Fitting a helical minibinder to a DnaJ domain protein

The site on this DnaJ domain heat shock protein from Pseudobacteroides is a helical surface where leucine, methionine and phenylalanine lie among charged and polar side chains. A binder faces the problem of shielding the oily groups from water without burying charges that have no partner.

Target sequence: MGNEELNLMLEKLTKLRDQLVKLNEKTGALDRARGMREEILKVGWKGIMEKYHPDVNTQDPAANELFKMYKFVYEDMKKKMMDM

Starting binder, 94 residues: PPPPPPSSEDEERLRRRLKIAAKLIKKLTKILKSYIKAVKLKKAVLKAAEEDDDDDEEAKAKKAKRLERILRAFLKMLDETDEVDEEIDELKAQ

Predicted starting complex, target first:
């Protein structure tokens, strides 16, 4: 049938997907972005503030930068929900 | 009775699936290229920031803005990857 061409394209898709998975295993960039989004969904913005707000983590110089990243992810999520 | 000839619906369905697969190959290739580019840029931004002085507020603001753009790119790639994964699964299930 014509399914042979489709199967070859599906094999190529699988190989490309595997390349992305391997690249992400090495760098973790998509996993970190997904993890931040999922954590916000799990604990809510109030939960993120309780864990990461600079006032709670005054002794961690990286806390302010991390909190800003979470705030950016949260605003991106809100923007996408408003477009639904 | 003789077997029915292949229907135009079956031919159209196959052509649609081939077109979707080709689109997904193109999109996933672009995601891979964008991922590599974004990782290289993030690494360069972070390396440059190691040499910045903490009292240079303009440099810190520029770093933050560049990291924000990079994060936006990864969030977009995350959404696109999730869509591609779903479409691949749908193609395989048929």
């Amino acid at each position: 049938m014509g399914n042979e061409e489709l199967n070859l394209m599906l094999e190529k898709l699988t190989k490309l997907r595997d390349q992305l998975v391997k690249l992400n295993e090495k760098t973790g960039a998509l996993d970190r972005a997904r993890g931040m989004r999922e954590e916000i969904l799990k604990v809510g913005w109030k939960g993120i503030m309780e864990k990461y707000h600079p006032d709670v983590n005054t002794q961690d110089p990286a806390a302010n930068e991390l909190f800003k990243m979470y705030k950016f992810v949260y605003e991106d999520m809100k923007k996408k929900m408003m477009d639904m | 009775p003789p077997p029915p000839p292949p229907s135009s619906e079956d031919e159209e369905r196959l052509r649609r699936r081939l077109k979707i697969a080709a689109k997904l190959i193109k999109k996933l290739t672009k995601i891979l290229k964008s991922y590599i580019k974004a990782v290289k840029l993030k690494k360069a931004v972070l390396k440059a920031a190691e040499e910045d002085d903490d009292d240079d507020e303009e440099a810190k603001a520029k770093k933050a803005k560049r990291l924000e753009r990079i994060l936006r790119a990864f969030l977009k790639m995350l959404d696109e990857t999730d869509e591609v994964d779903e479409e691949i699964d749908e193609l395989k299930a048929q």

All structures and binding effects described here were predicted by a model, and none is an experimental finding.

In the starting complex, the binder's first helix ran along the target from G2 to L30, while its second helix reached from target F72 past target R34 to target L10. Each step made three swaps in the template, meaning the best design up to that point, and was judged against it. Swaps were carried forward only when the template was replaced. Residues belong to the binder unless marked as the target's.

1. V to S at position 39, L to D at position 41 and T to S at position 81 left expected binding about the same. Both serines only grazed the old partners, target T27 and L20 respectively, and position 41 had no lasting contact in either form. Y35 also lost its packing against target T27 and its hydrogen bond to the target A29 backbone, apparently at little cost.

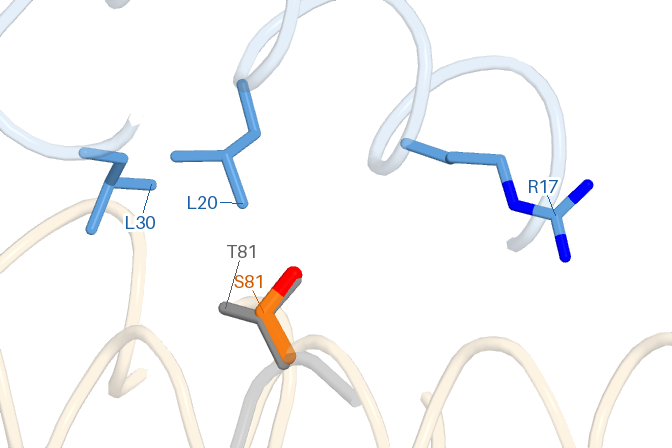
T to S at position 81 near target R17, L20 and L30, with the old side chain gray, the new one orange and target residues blue. Throughout, dashed lines are the polar contacts of just the one model drawn; the text goes by what most predictions agree on, which may be fewer bonds.

2. L to M at position 28, L to K at position 75 and D to N at position 79 were expected to make a far weaker binder. The model could not place it reliably, so the new contacts were unknown. L28 had lain against target L16 and R17, L75 had covered target F72, V73 and D76, and D79 had formed salt bridges with target R37 and K80. Adding a positive charge near those basic residues while removing their acidic partner may have been costly.

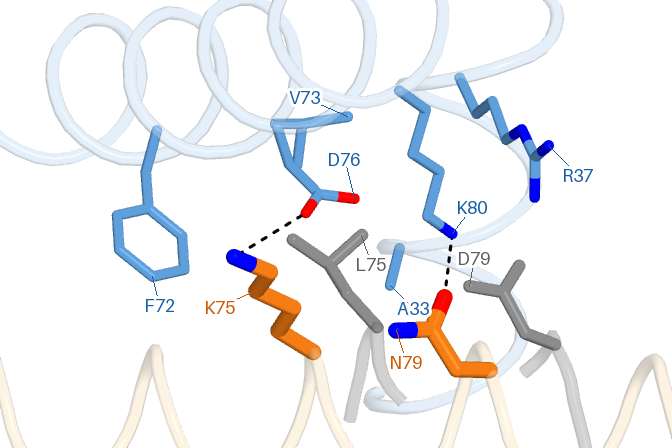
L to K at position 75 and D to N at position 79, with target R37, F72, V73, D76 and K80.

3. With L to I at position 28, I to E at position 36 and E to S at position 68, predicted strength was essentially unchanged. I28 kept target L16 and R17, and S68 still met target F72. E36 largely let go of target L23, suggesting that this contact was dispensable.

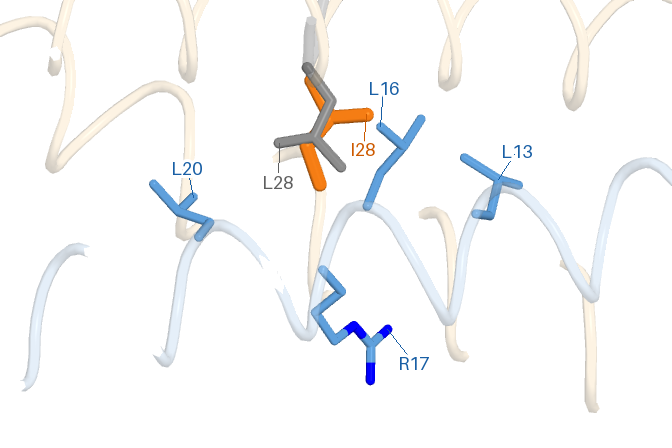
L to I at position 28, with target L13, L16, R17 and L20.

4. L to E at position 18, I to L at position 25 and M to Y at position 77 gave what was expected to be a much weaker binder. L25 retained target M9, K12 and L13, and position 77 stayed marginal. E18, however, put a negative charge beside target E5, where leucine had rested, making repulsion a plausible cause.

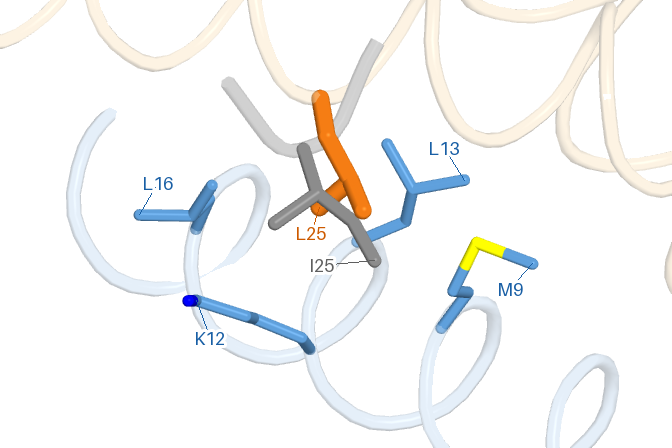
I to L at position 25, with target M9, K12, L13 and L16.

5. A weaker binder was expected from L to M at position 18, L to S at position 71 and F to Y at position 74. M18 added target M9, but S71 lost target M69 and V73, and Y74 lost target L30. The thinner hydrophobic cover from the second helix probably outweighed any gain.

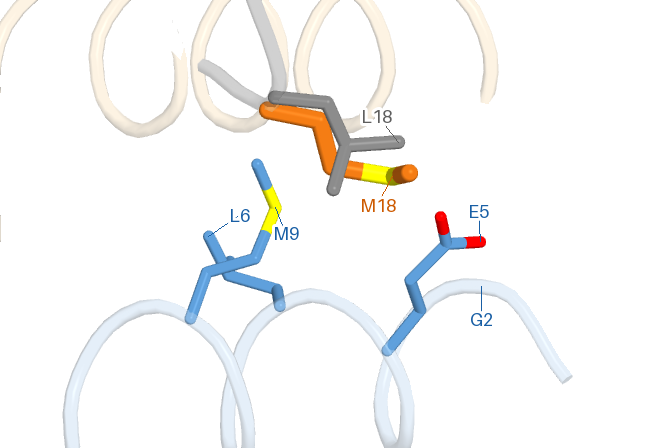
L to M at position 18, with target G2, E5, L6 and M9.

6. A to W at position 22, R to A at position 72 and L to Y at position 78 also weakened predicted binding. W22 settled against target M9, and A72 kept target F72. Y78 lost target A33, and the salt bridge from D82 to target R34 disappeared, so the ring may have fitted poorly in the leucine's place.

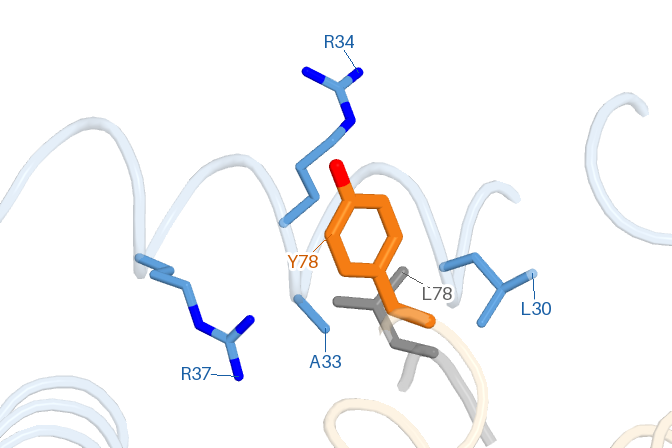
L to Y at position 78, with target L30, A33, R34 and R37.

7. The design with L to N at position 32, R to Y at position 72 and L to F at position 78 was expected to be a far weaker binder. L32 had nestled among target L16, Q19 and L20, whereas N32 kept only the L20 packing and hydrogen-bonded to the target L16 backbone, probably a poor exchange. Positions 72 and 75 both lost target F72, and F78 shifted from target A33 and R34 to target L30.

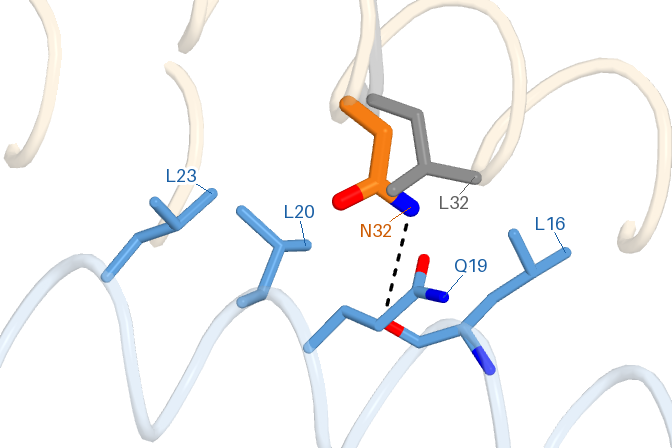
L to N at position 32, with the old binder laid onto the new pose beside target L16, Q19, L20 and L23.

8. L to F at position 18, I to V at position 25 and L to Q at position 78 were expected to yield a weaker binder. F18 and V25 both reached additional target residues. Q78 gave up target A33 while hydrogen-bonding to the target R34 backbone, and K92 lost its hydrogen bond to target T14. Those losses may have mattered more than the wider reach.

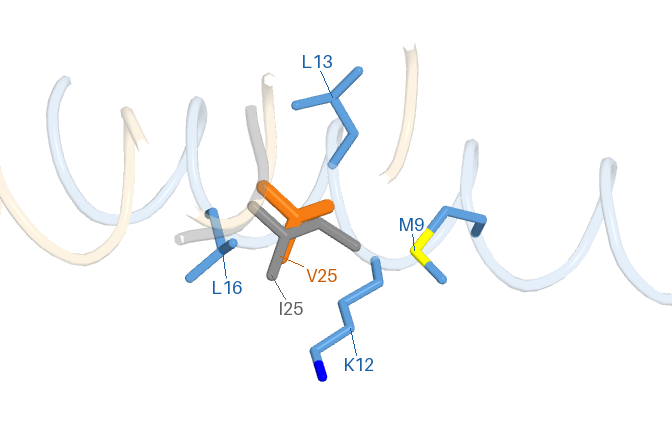
I to V at position 25, with target M9, K12, L13 and L16.

9. After A to D at position 21, L to V at position 28 and L to Y at position 71, a much weaker binder was expected. No dependable model of the complex emerged. Judging from the old contacts, D21 may have pressed a charge against target M9, and Y71 may have crowded target M69, F72 and V73.

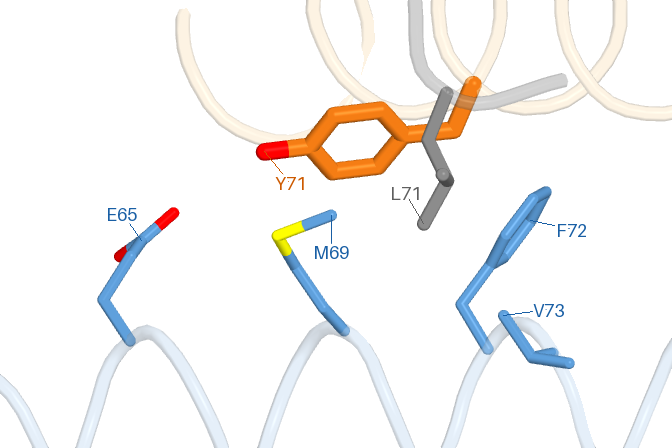
L to Y at position 71, with target E65, M69, F72 and V73.

10. L to K at position 67, T to V at position 81 and K to R at position 92 were expected to make a stronger binder, which became the template. L67 had lacked a stable partner, but K67 formed a salt bridge with target E65. V81 only brushed target R17 and L20, and R92 kept the hydrogen bond to target T14 while losing packing against target L10. Elsewhere L78 gained target L30, I31 lost target L20, and Y35 loosened as in step 1. The new charge pair was a plausible contributor, though it was not tested alone.

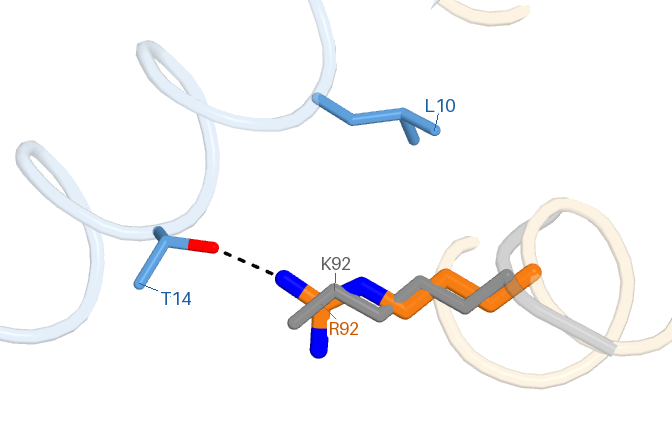
K to R at position 92, with target L10 and T14.

11. L to M at position 14, L to A at position 18 and L to A at position 24 were expected to give a binder about as strong as the new template. M14 and A18 traded their old partners for target N3 and M1 respectively, while A24 still reached target L13. These leucines therefore seemed replaceable.

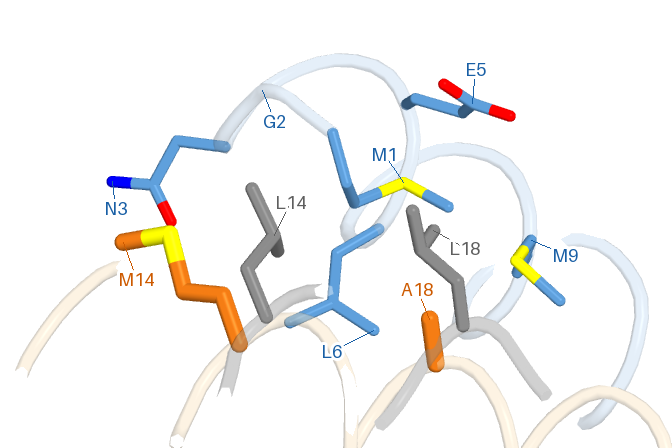
L to A at position 18 and L to M at position 14, with target M1, G2, N3, E5, L6 and M9.

12. L to F at position 32, E to Y at position 68 and R to V at position 72 made the predicted binding far weaker. F32 exchanged target L16 for target L23. Y68 spread over target K68, M69 and F72, and V72 kept target F72, but L71 lost it. Either new ring could have disturbed a close leucine fit.

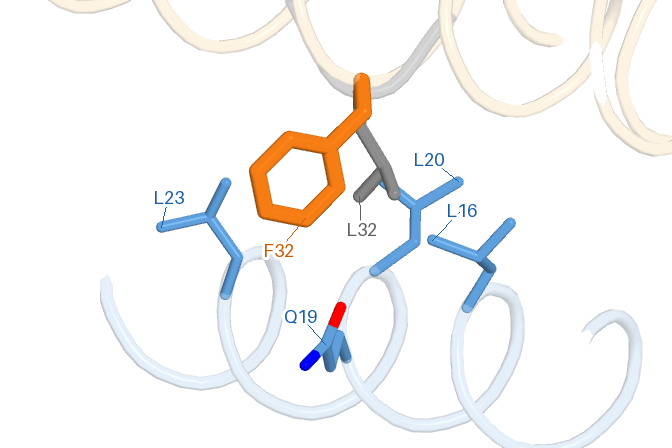
L to F at position 32, with target L16, Q19, L20 and L23.

13. R to L at position 17, A to Y at position 21 and L to E at position 71 were expected to produce a much weaker binder. L17 kept target L6, and Y21 touched more of the target than alanine had. E71 lost target V73, K67 lost its salt bridge, and F74 and L78 left target L30. A carboxylate against the oily target M69 and F72 was probably unfavorable.

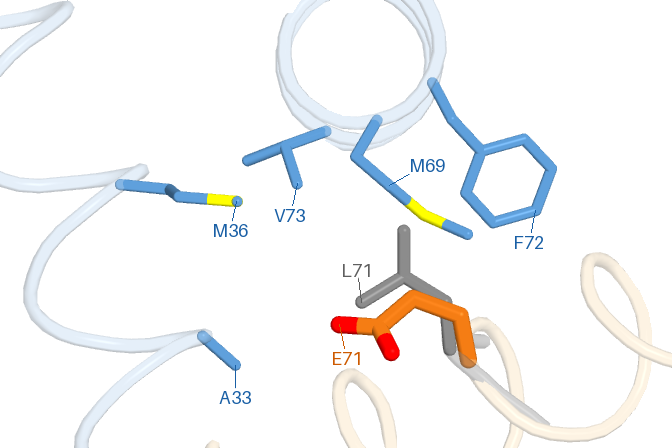
L to E at position 71, with target A33, M36, M69, F72 and V73.

14. With L to W at position 32, R to M at position 72 and F to V at position 74, the design was expected to be a weaker binder. M72 and V74 retained the old partners. W32 abandoned target L16, Q19 and L20 for target L23, suggesting that it could not occupy the leucine's space.

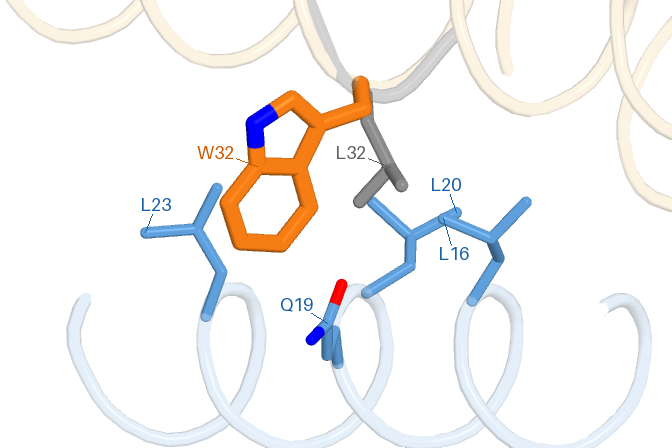
L to W at position 32, with target L16, Q19, L20 and L23.

15. T to L at position 29, R to V at position 72 and L to F at position 75 lowered the expected strength. L29 made firmer contact with target L16, and V72 kept target F72. F75 turned from target F72 and D76 toward target A33 and R37, while L71 lost target V73 and F74 lost target L30. The larger ring may have unsettled its neighbors.

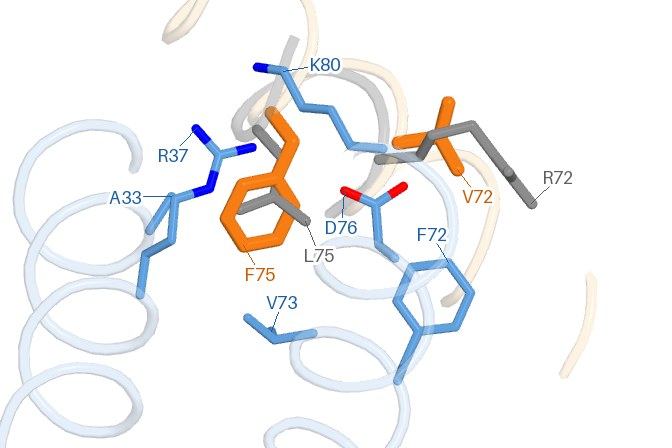
L to F at position 75 and R to V at position 72, with target A33, R37, F72, V73 and D76.

16. A to L at position 22, Y to K at position 35 and K to E at position 42 were expected to give a far weaker binder. Its placement was too uncertain for contacts to be read. Y35 had lain against target L20, L23, N24 and L30 and hydrogen-bonded to target N24 and T27. Lysine was unlikely to fill both roles, whatever was gained by removing the positive charge of K42 near target R32.

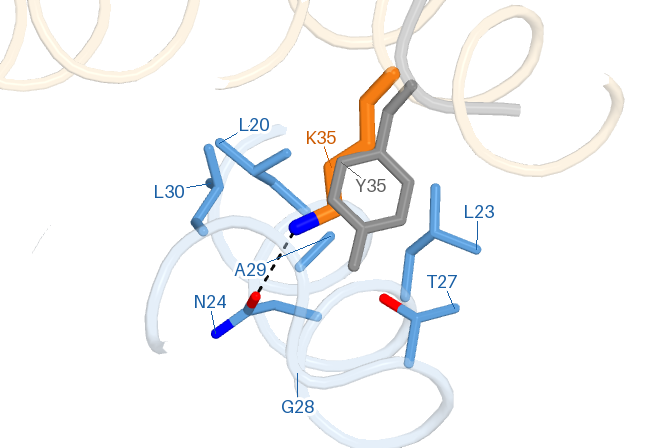
Y to K at position 35, with target L20, L23, N24, T27 and L30.

17. For L to V at position 18, L to I at position 71 and D to E at position 85, the expectation was a much weaker binder. V18 exchanged target E5 for target M9, and E85 preserved the salt bridge to target R17. I71 lost target M69 and V73, suggesting that shape mattered there as well as oiliness, although the contacts did not fully explain so large a drop.

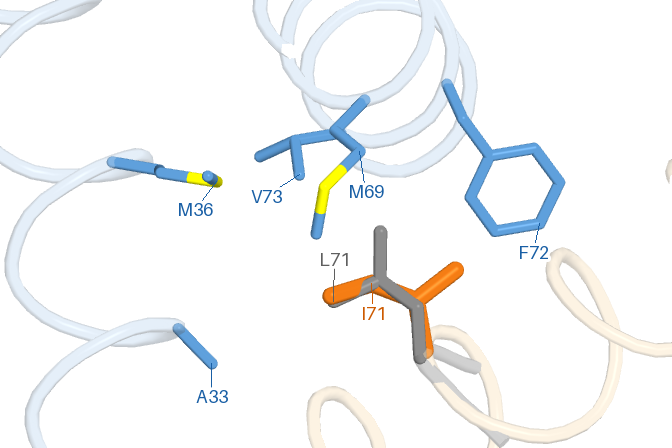
L to I at position 71, with target A33, M36, M69, F72 and V73.

18. L to M at position 18, E to L at position 68 and R to G at position 72 were expected to make a stronger binder, and it replaced the template. M18 added target M9 to target E5 and L6, L68 added target M69 to target F72, and G72 only skimmed that ring. Wider hydrophobic cover may explain the gain, but no swap was isolated, and M18 had also appeared in the losing design of step 5.

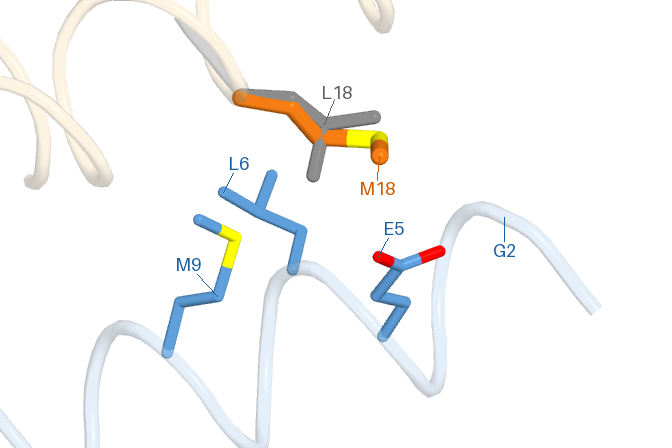
L to M at position 18, with target G2, E5, L6 and M9.

The best design overall combined the swaps of steps 10 and 18, carrying M18, K67, L68, G72, V81 and R92. It was expected to be a stronger binder than the start, and its interface was modelled with confidence.

Final sequence: PPPPPPSSEDEERLRRRMKIAAKLIKKLTKILKSYIKAVKLKKAVLKAAEEDDDDDEEAKAKKAKRKLRILGAFLKMLDEVDEVDEEIDELRAQ

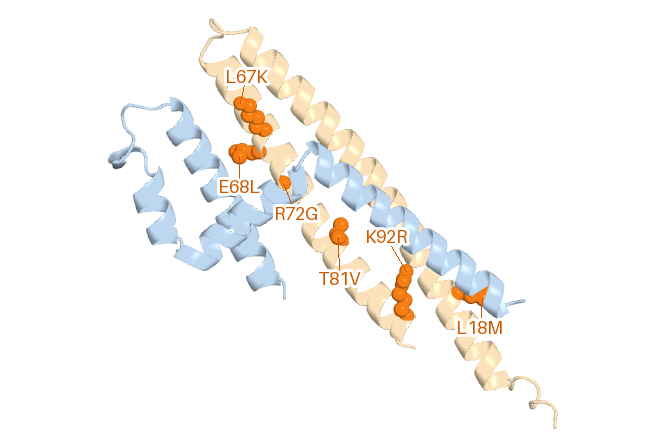
The whole final complex, with the target pale blue, the binder pale orange and side chains that differ from the start as orange spheres.

The predictions favored closely fitted hydrophobic side chains on both helices, although grouped swaps make each assignment an inference. On the first helix, that meant a small A21 against target M9, leucine or isoleucine at position 28, and L32 among target L16, Q19 and L20. Y35 supplied both a ring for packing and hydrogen bonds to target N24 and T27. On the second helix, it meant L71 and L75 over the patch around target F72 and V73, with F74 and L78 beside target A29, L30 and A33.

Around this core, the predictions favored methionine at position 18, leucine at position 68 and complementary polar groups: K67 opposite target E65, D79 opposite target R37 and K80, D85 opposite target R17, and R92 near target T14. Positions 14, 24, 36 and 39 appeared tolerant. The predictions went against designs with an acid beside target E5, a charge at position 21, 35, 71 or 75, or an aromatic or polar replacement for leucine at position 32, 71, 75 or 78. At position 71, even the design carrying isoleucine was disfavored.